# Shaping a minibinder for the loops of glutathione peroxidase

How does a small protein grip a surface where aromatic rings, exposed backbone and positive charges lie side by side? The rings favor shelter from water, while any polar group covered along with them needs a new partner. This site on a eukaryotic glutathione peroxidase, built mostly from loops, poses that problem to a 71-residue minibinder.

The target sequence: MGASESVPEKSIHEFTVKDIRGKDVQLSTYRGKVLLVVNVASKCGFTDSNYTQLTQLYNKYKEKGLEILAFPCNQFLRQEPGTSEEAQEFACTRYKAEYPIFKKVRVNGPDATPVYKFLKSNASGFLGSRIKWNFTKFLVNKEGQVIKRYGPTTSPLAIEADIKKAL

The starting binder: QEEFDVEELQEMSPEQVIRILLKRLGENGNLEEKRQEFRQEFEEIMENEEDSEETKRKKLELLILKILEAL

Predicted starting complex, target first:
Amino acid sequence: MGASESVPEKSIHEFTVKDIRGKDVQLSTYRGKVLLVVNVASKCGFTDSNYTQLTQLYNKYKEKGLEILAFPCNQFLRQEPGTSEEAQEFACTRYKAEYPIFKKVRVNGPDATPVYKFLKSNASGFLGSRIKWNFTKFLVNKEGQVIKRYGPTTSPLAIEADIKKAL
Amino acid sequence: QEEFDVEELQEMSPEQVIRILLKRLGENGNLEEKRQEFRQEFEEIMENEEDSEETKRKKLELLILKILEAL
């Protein structure tokens, strides 16, 4: 890598999000971990396959430094209509999701949560384009820089090679 | 160029969204062949009487994503 190509001055670690109870969580607490950031929904046609595979990835790599940050979002056909607590309960009881599930957010529009504005603006090879559907994924390196964005049809297990490279 | 307003789409069924997206494809003459292909796929999904409601929903959502990627 050329030194002049190390341009990003922002890190996901500079952002604060809210946990399911509305308590502030500084993302700097995840410094040194590879992050897979995903907007999720309980009533999407892709829900079963994505949650199943996210849990598989997490169990395989959590002790090696992977963290998954899941953000419930109701913006795509209202497929996450319940409370943040209901979204967490669904994922935990049905798919054994032990990774963090945060308070519901908006990912598009003027009221999009700041961390999603950051993610969209910093995905290599993308021009800050809108999130197009549930289960869009962002891979973030240990320094908090966005490495890559994956669309909804890219399964979590298809990201495994990129995760291993970033670890 | 033209962005979808996510809030306008929130009240719509997958079928309604597909109809809107097909109209958008038709507004670009370079995409007419793709529009006809997606329209045929939509009709096949809607005419299938053996698929469960869940399977139909997954197929409709996959079609939405295919159309969005073509736009």
């Amino acid at each position: 890598m050329g030194a002049s190509e190390s341009v990003p001055e922002k890190s996901i670690h500079e952002f604060t999000v809210k946990d399911i109870r509305g308590k502030d969580v500084q993302l700097s607490t995840y410094r040194g971990k590879v992050l897979l950031v995903v907007n999720v929904a309980s009533k999407c046609g892709f829900t079963d396959s994505n949650y199943t595979q996210l849990t598989q990835l997490y169990n395989k790599y959590k002790e090696k430094g992977l963290e998954i940050l899941a953000f419930p979002c109701n913006q795509f056909l209202r497929q996450e209509p319940g409370t943040s607590e209901e979204a967490q309960e669904f994922a935990c009881t049905r798919y054994k999701a032990e990774y963090p599930i945060f308070k519901k957010v908006r990912v598009n529009g003027p009221d999009a949560t700041p961390v999603y504005k950051f993610l969209k603006s910093n995905a290599s090879g993308f021009l800050g384009s809108r999130i197009k559907w549930n289960f869009t994924k962002f891979l973030v390196n240990k320094e908090g820089q966005v490495i890559k964005r994956y669309g909804p049809t890219t399964s979590p297990l298809a990201i495994e090679a990129d995760i291993k490279k970033a670890l | 160029q033209e962005e979808f307003d996510v809030e306008e789409l929130q009240e719509m069924s997958p079928e309604q969204v597909i109809r809107i997206l097909l109209k958008r494809l038709g507004e670009n003459g370079n995409l007419e062949e793709k529009r006809q292909e997606f329209r045929q796929e939509f009709e096949e999904i809607m005419e299938n009487e053996e698929d469960s409601e869940e399977t139909k929903r997954k197929k409709l959502e996959l079609l939405i994503l295919k159309i969005l990627e073509a736009l």

The binder meets the site mainly through its N-terminal loop and third helix. Each mutant is made from the current lead, the best design so far, and compared with it. Residues belong to the binder unless marked as the target's. All structures and binding effects here are computed, so treat them as plausible estimates rather than measurements.

## The N-terminal loop and the middle of helix 3

What does p.Phe4Arg do in the N-terminal loop? It is predicted to weaken binding. Phe4 only grazes the target's Arg130, and the mutant cannot be placed reliably on the target. So slight a starting contact does little to explain the loss.

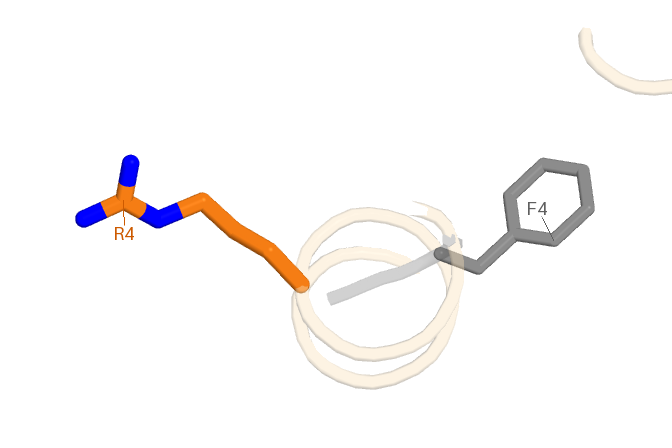
The p.Phe4Arg mutant laid onto the earlier pose, with the old side chain gray and the new one orange; target residues, blue in close-ups, are too distant to appear here. The close-ups each come from a single predicted structure, whose polar contacts are dashed; some don't hold up in repeat predictions, and the text doesn't count them.

How about p.Glu7Trp in the loop with p.Glu61His in helix 3? Predicted binding weakens. Glu7 forms a salt bridge with the target's Arg106, while Glu61 hydrogen-bonds to the target's Gly45 backbone and Gln79 and rests against its Trp133. With both carboxylates gone, no dependable binding position emerges, and either mutation could be responsible.

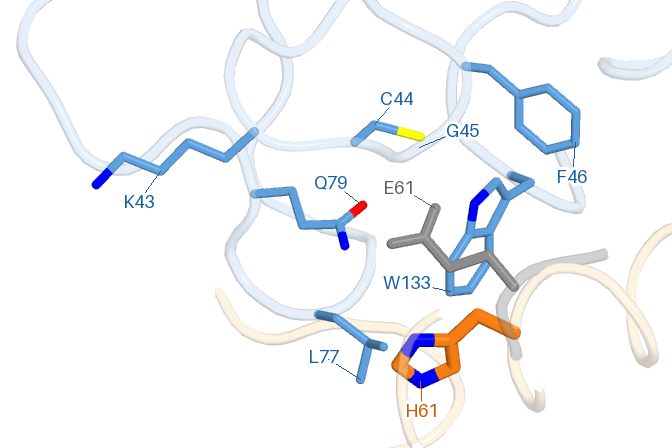
The p.Glu61His mutation, with target Gly45, Gln79 and Trp133.

What happens with p.Glu61Tyr alone? This too is predicted to weaken binding, leaving the complex uncertain. Tyrosine could in principle lie against the target's Trp133, but its bulky ring and single hydroxyl probably cannot reproduce glutamate's hydrogen bonds to target Gly45 and Gln79.

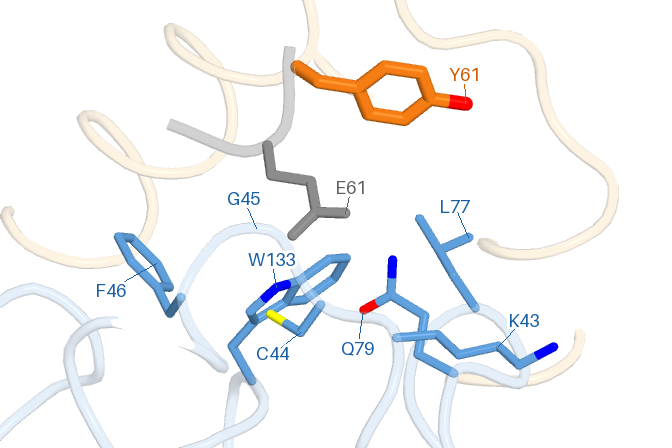
The p.Glu61Tyr mutation beside target Gly45, Phe46, Gln79 and Trp133.

And the neighboring helix 3 mutations p.Glu61Met and p.Leu62Lys? Together they are expected to weaken binding. Methionine keeps a flexible chain but lacks the carboxylate, and lysine puts a charge where Leu62 lies against the target's Phe46. Either could explain why the mutant finds no convincing fit.

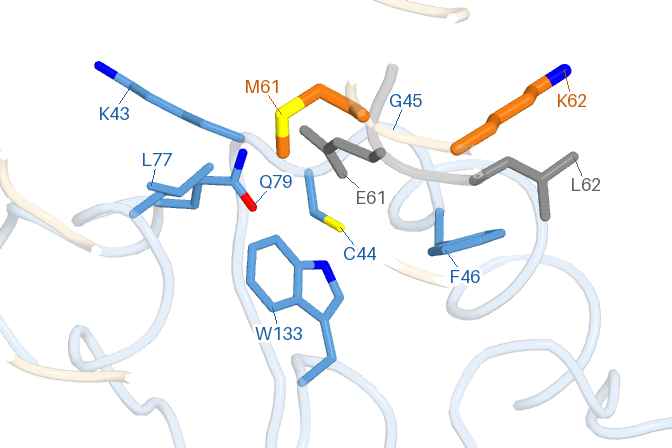
The p.Glu61Met and p.Leu62Lys mutations near target Gly45, Phe46 and Trp133.

How does p.Glu7Asn fare with p.Glu61Phe? Modelled binding again weakens, with no trustworthy placement, so the starting design remains the current lead. Asparagine cannot keep the salt bridge to target Arg106, and phenylalanine offers no polar partner to target Gly45 or Gln79.

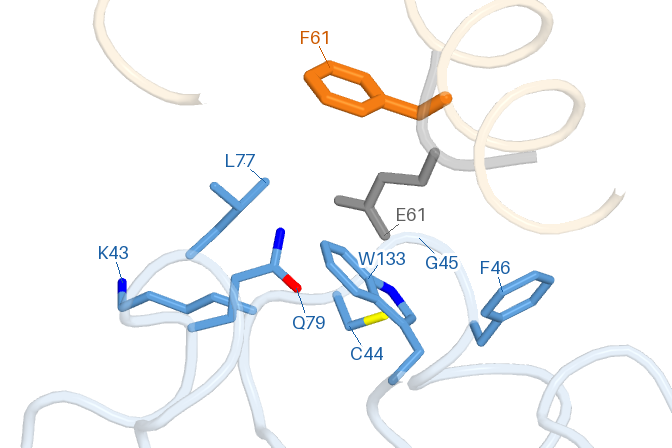
The p.Glu61Phe mutation among target Gly45, Phe46, Gln79 and Trp133.

## Around the target's Lys43 and Arg78

What follows from p.Arg57Gln, one helical turn before Glu61? It is predicted to strengthen binding, and the mutant becomes the current lead. Arg57 hardly reaches the target's Lys43, whereas Gln57 hydrogen-bonds to that residue's backbone and settles against target Gly45. A shorter, neutral amide seems to suit this exposed backbone, and may also relieve repulsion from the lysine.

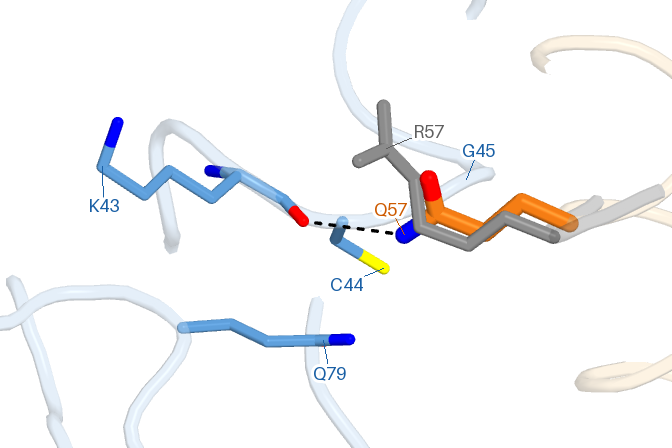
The p.Arg57Gln mutation, with target Lys43, Cys44, Gly45 and Gln79.

Back in the loop, what does p.Gln10Ile do? The mutation weakens predicted binding. Isoleucine leans on the target's Arg78 as glutamine does, but packing is lost between Glu11 and that arginine, and between Glu61 and target Phe46. The branched side chain may nudge the loop enough to disturb the wider fit.

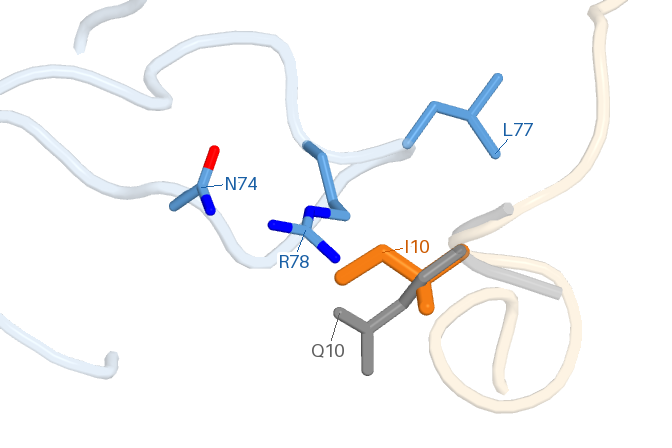
The p.Gln10Ile mutation beside target Asn74, Leu77 and Arg78.

What if the loop mutation p.Glu3Tyr accompanies p.Glu61Gln? Binding is predicted to weaken sharply, and the binder has no clear seat. In the current lead, Glu3 makes a salt bridge with target Arg130, and Glu61 hydrogen-bonds to target Trp133 as well as Gly45 and Gln79. Glutamine keeps the shape but trades an acceptor oxygen for a donor, which may spoil that network, though losing the Glu3 charge could matter too.

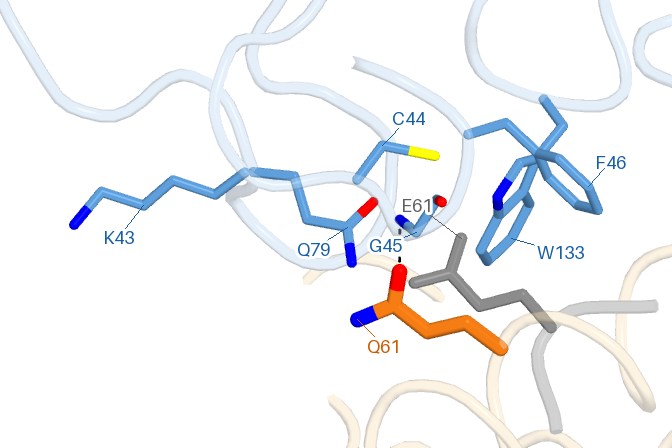
The p.Glu61Gln mutation, with target Gly45, Gln79 and Trp133.

Where do p.Gln10Leu and p.Gln57Val take the design? They are expected to weaken binding greatly, and no reliable complex results. Valine's side chain cannot make the hydrogen bond from position 57 to the target's Lys43 backbone, and leucine removes a polar group beside target Arg78. Their effects cannot be separated.

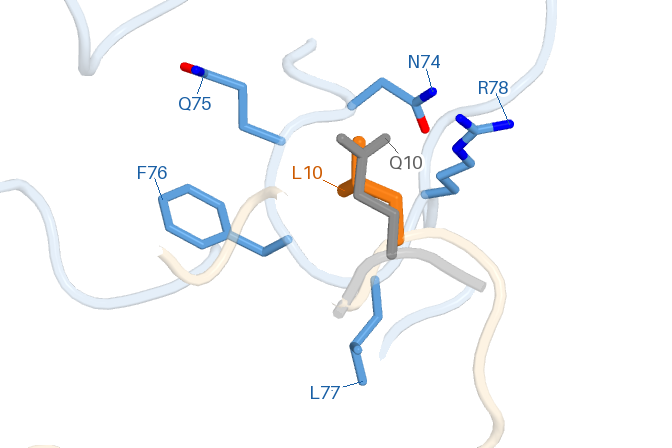
The p.Gln10Leu mutation near target Gln75, Leu77 and Arg78.

## The target's Phe46, Leu77 and Lys132

What comes of p.Leu62Ala with p.Glu69Asp, both in helix 3? The pair is predicted to strengthen binding, and both mutations join the current lead. Ala62 keeps only a trace of leucine's contact with the target's Phe46, while Asp69 gains a salt bridge to target Lys132 where Glu69 has no lasting partner. The new bridge is an attractive explanation, but reduced bulk at position 62 may also help the helix settle.

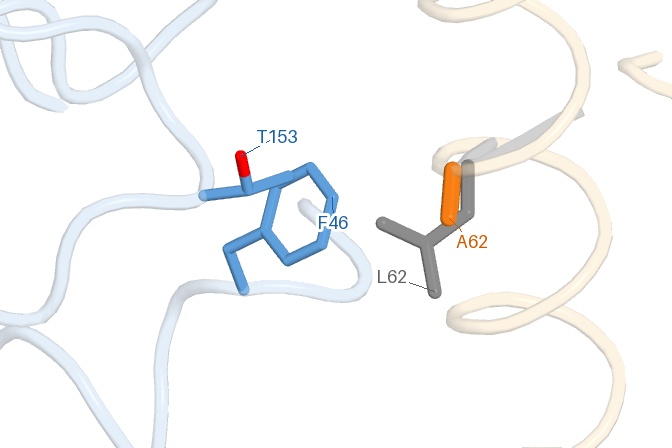
The p.Leu62Ala mutation, with target Phe46 and Thr153.

How does the loop respond to p.Gln10Asn? Predicted binding is essentially unchanged, so Gln10 stays. Asparagine still touches the target's Arg78, and adds both packing and a backbone hydrogen bond with target Leu77. A shorter amide appears acceptable here, although its extra contacts bring no clear gain.

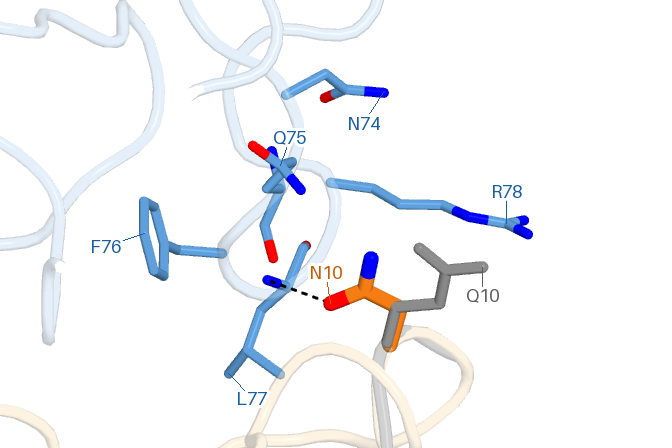
The p.Gln10Asn mutation alongside target Leu77 and Arg78.

What about p.Glu54Leu and p.Leu68Lys, toward opposite ends of helix 3? They leave computed binding about level, and neither is kept. Leu54 removes a negative charge near the target's Asp48 and just brushes its Gly45, while Lys68 turns a marginal contact with target Lys132 into a backbone hydrogen bond.

The binder also shifts. Val6 loses its packing against target Phe76 and Trp133, Glu7 gains contact with target Leu77 and Trp133, and Glu8 replaces Glu7 as hydrogen-bond partner to target Gln75. The gains and losses plausibly cancel.

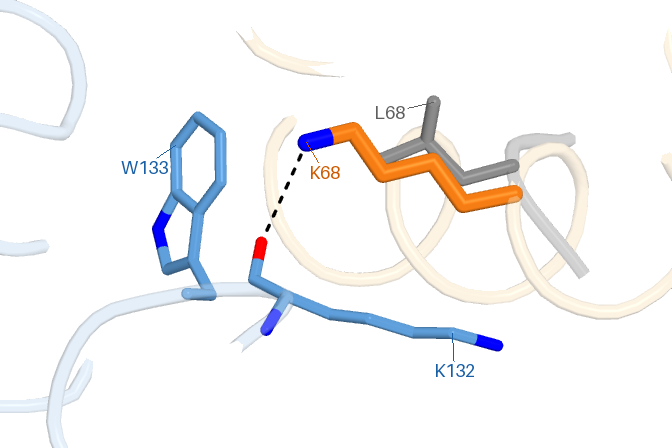
The p.Leu68Lys mutation beside target Lys132 and Trp133.

## The binder's loop and the patch at target Gly45

What is the effect of p.Gln10Met in the loop plus p.Lys58Asp in helix 3? Predicted binding weakens severely, and the binder's position becomes uncertain. Lys58 lies along the target's Gly45 and Phe46, whereas aspartate offers little hydrocarbon for packing and might be repelled by target Asp48. Methionine also removes the amide beside target Arg78, so the blame may be shared.

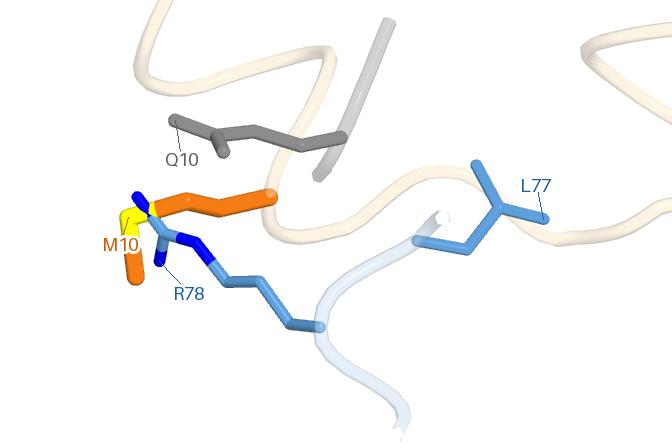
The p.Gln10Met mutation laid onto the earlier pose, with target Leu77 and Arg78.

How do p.Leu9Pro in the loop and p.Glu61Asp fare? They are predicted to weaken binding substantially, with no credible docking. Aspartate keeps the charge of Glu61 but is a carbon shorter, perhaps too short to reach target Gly45, Gln79 and Trp133 together. Leu9 scarcely meets target Leu77, yet proline could reshape the loop, so length at position 61 is only one suspect.

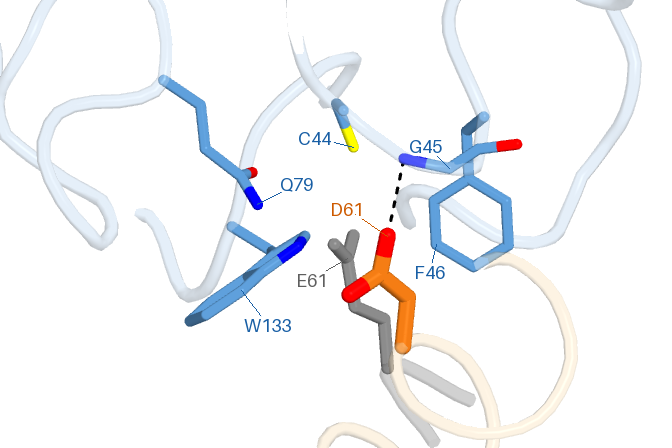
The p.Glu61Asp mutation among target Gly45, Gln79 and Trp133.

What if p.Lys58Asp comes with p.Ala62Ile, a turn along the helix? Modelled binding is far weaker, and no settled arrangement appears. The lysine lying against target Gly45 and Phe46 is gone, and a branched side chain replaces the small alanine near that ring. Two poor mutants now share Asp58, which casts suspicion on it without isolating it.

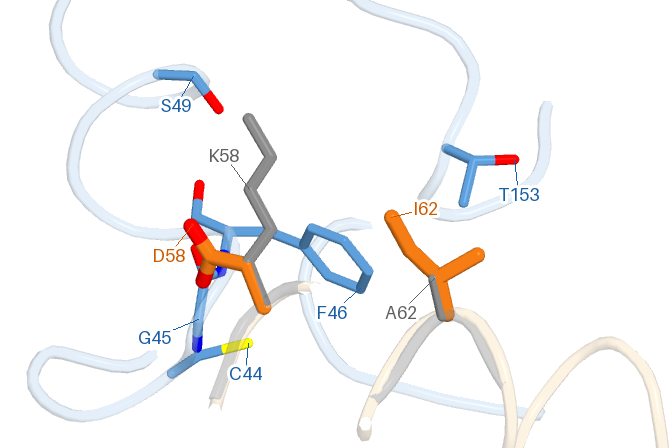
The p.Lys58Asp and p.Ala62Ile mutations laid onto the earlier pose, with target Gly45, Phe46, Ser49 and Thr153.

What does an acid in the loop, p.Phe4Glu, do? It is predicted to weaken binding markedly. Glutamate might seem a natural partner for the target's Arg130, which Phe4 only skims, yet the mutant cannot be positioned with confidence. Since both charges fare poorly here, the ring may support the binder's own loop, something its target contacts do not reveal.

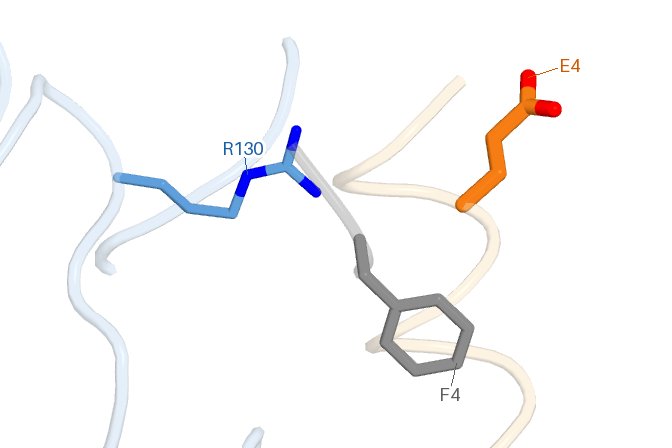
The p.Phe4Glu mutation laid onto the earlier pose, next to target Arg130.

And p.Phe4Asp together with p.Lys58Thr? Expected binding weakens by a wide margin. Thr58 retains the packing against target Gly45 and Phe46 and even hydrogen-bonds to the glycine's backbone, but Asp4 finds no stable partner. Nearby, Asp5 loses its salt bridge to target Arg130, Val6 its contact with target Trp133, and Glu7 its hydrogen bond to target Gln75. These losses fit a role for Phe4 in organizing the loop, though Thr58 may contribute.

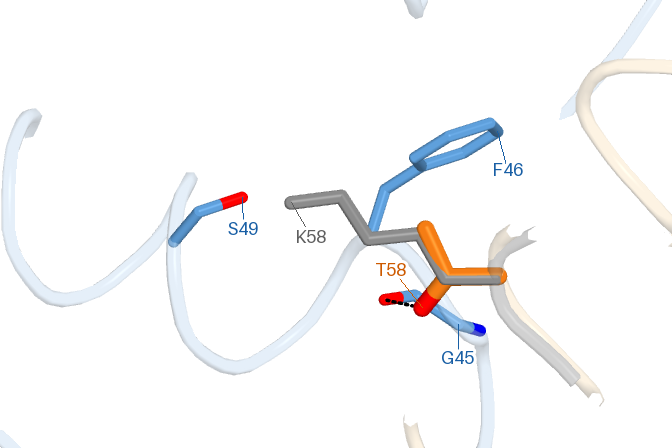
The p.Lys58Thr mutation, with target Gly45, Phe46 and Ser49.

## Helix 1 and the target's aromatic pair

What do p.Glu15Pro in helix 1 and p.Leu65Val in helix 3 bring? They are predicted to strengthen binding greatly, and both enter the current lead. Val65 keeps leucine's contacts with target Phe46, Trp133 and Pro152 but gives up target Lys132. Meanwhile Ala62 now rests on target Phe46, and Leu68 on target Lys132, suggesting that the smaller valine lets the helix sit closer.

Position 15 has no persistent target contact before or after, although proline near the start of a helix can stiffen the backbone. Neither mutation can be credited alone.

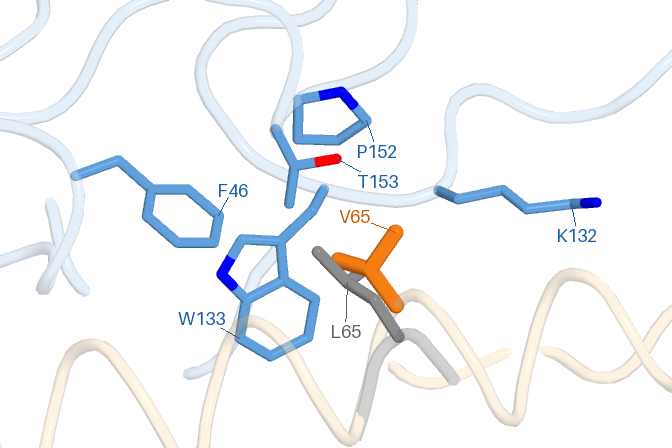
The p.Leu65Val mutation among target Phe46, Lys132, Trp133 and Pro152.

## What this surface asks of a binder

The best design overall carries p.Glu15Pro, p.Arg57Gln, p.Leu62Ala, p.Leu65Val and p.Glu69Asp. Its interface is modelled with confidence, and its predicted binding is far stronger than that of the starting design.

The final sequence: QEEFDVEELQEMSPPQVIRILLKRLGENGNLEEKRQEFRQEFEEIMENEEDSEETKQKKLEALIVKILDAL

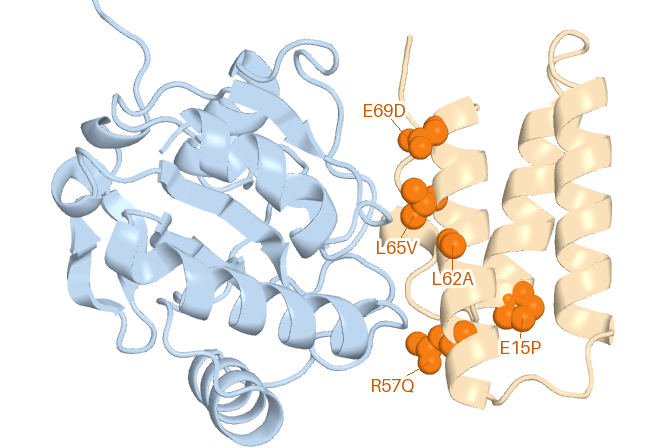
The whole final complex, with the target pale blue, the binder pale orange and the side chains that differ from the start as orange spheres.

The predictions favor a helix anchored by glutamate at position 61, hydrogen-bonding to the target's Gly45 backbone, Gln79 and Trp133. Every mutant that replaces it fares worse, although only tyrosine is tested alone. Nearby, they favor a neutral amide at 57 for the target's Lys43 backbone, and lysine's long chain at 58. Compact nonpolar residues, Ala62 and Val65, join Ile64 in covering the target's Phe46 and Trp133, while Leu68 and Asp69 engage its Lys132. The support for Ala62, Val65, Asp69 and Pro15 comes from paired mutations.

In the loop, the favored design matches acids to arginines: Asp5 to target Arg130, Glu7 to target Arg106 and Glu11 to target Arg78. Glu3 adds hydrogen bonds at target Ser129 and Arg130, and position 10 does best with glutamine or asparagine. Val6 supplies nonpolar contact with target Phe76 and Trp133, as Pro14 and Val17 of helix 1 do with target Leu77.

The predictions argue against replacing Glu61, putting a charge in place of Phe4, or making position 10 hydrophobic, and more tentatively against aspartate at 58. They also give little reason to chase new hydrogen bonds for their own sake, since a local gain can come with a poorer fit elsewhere.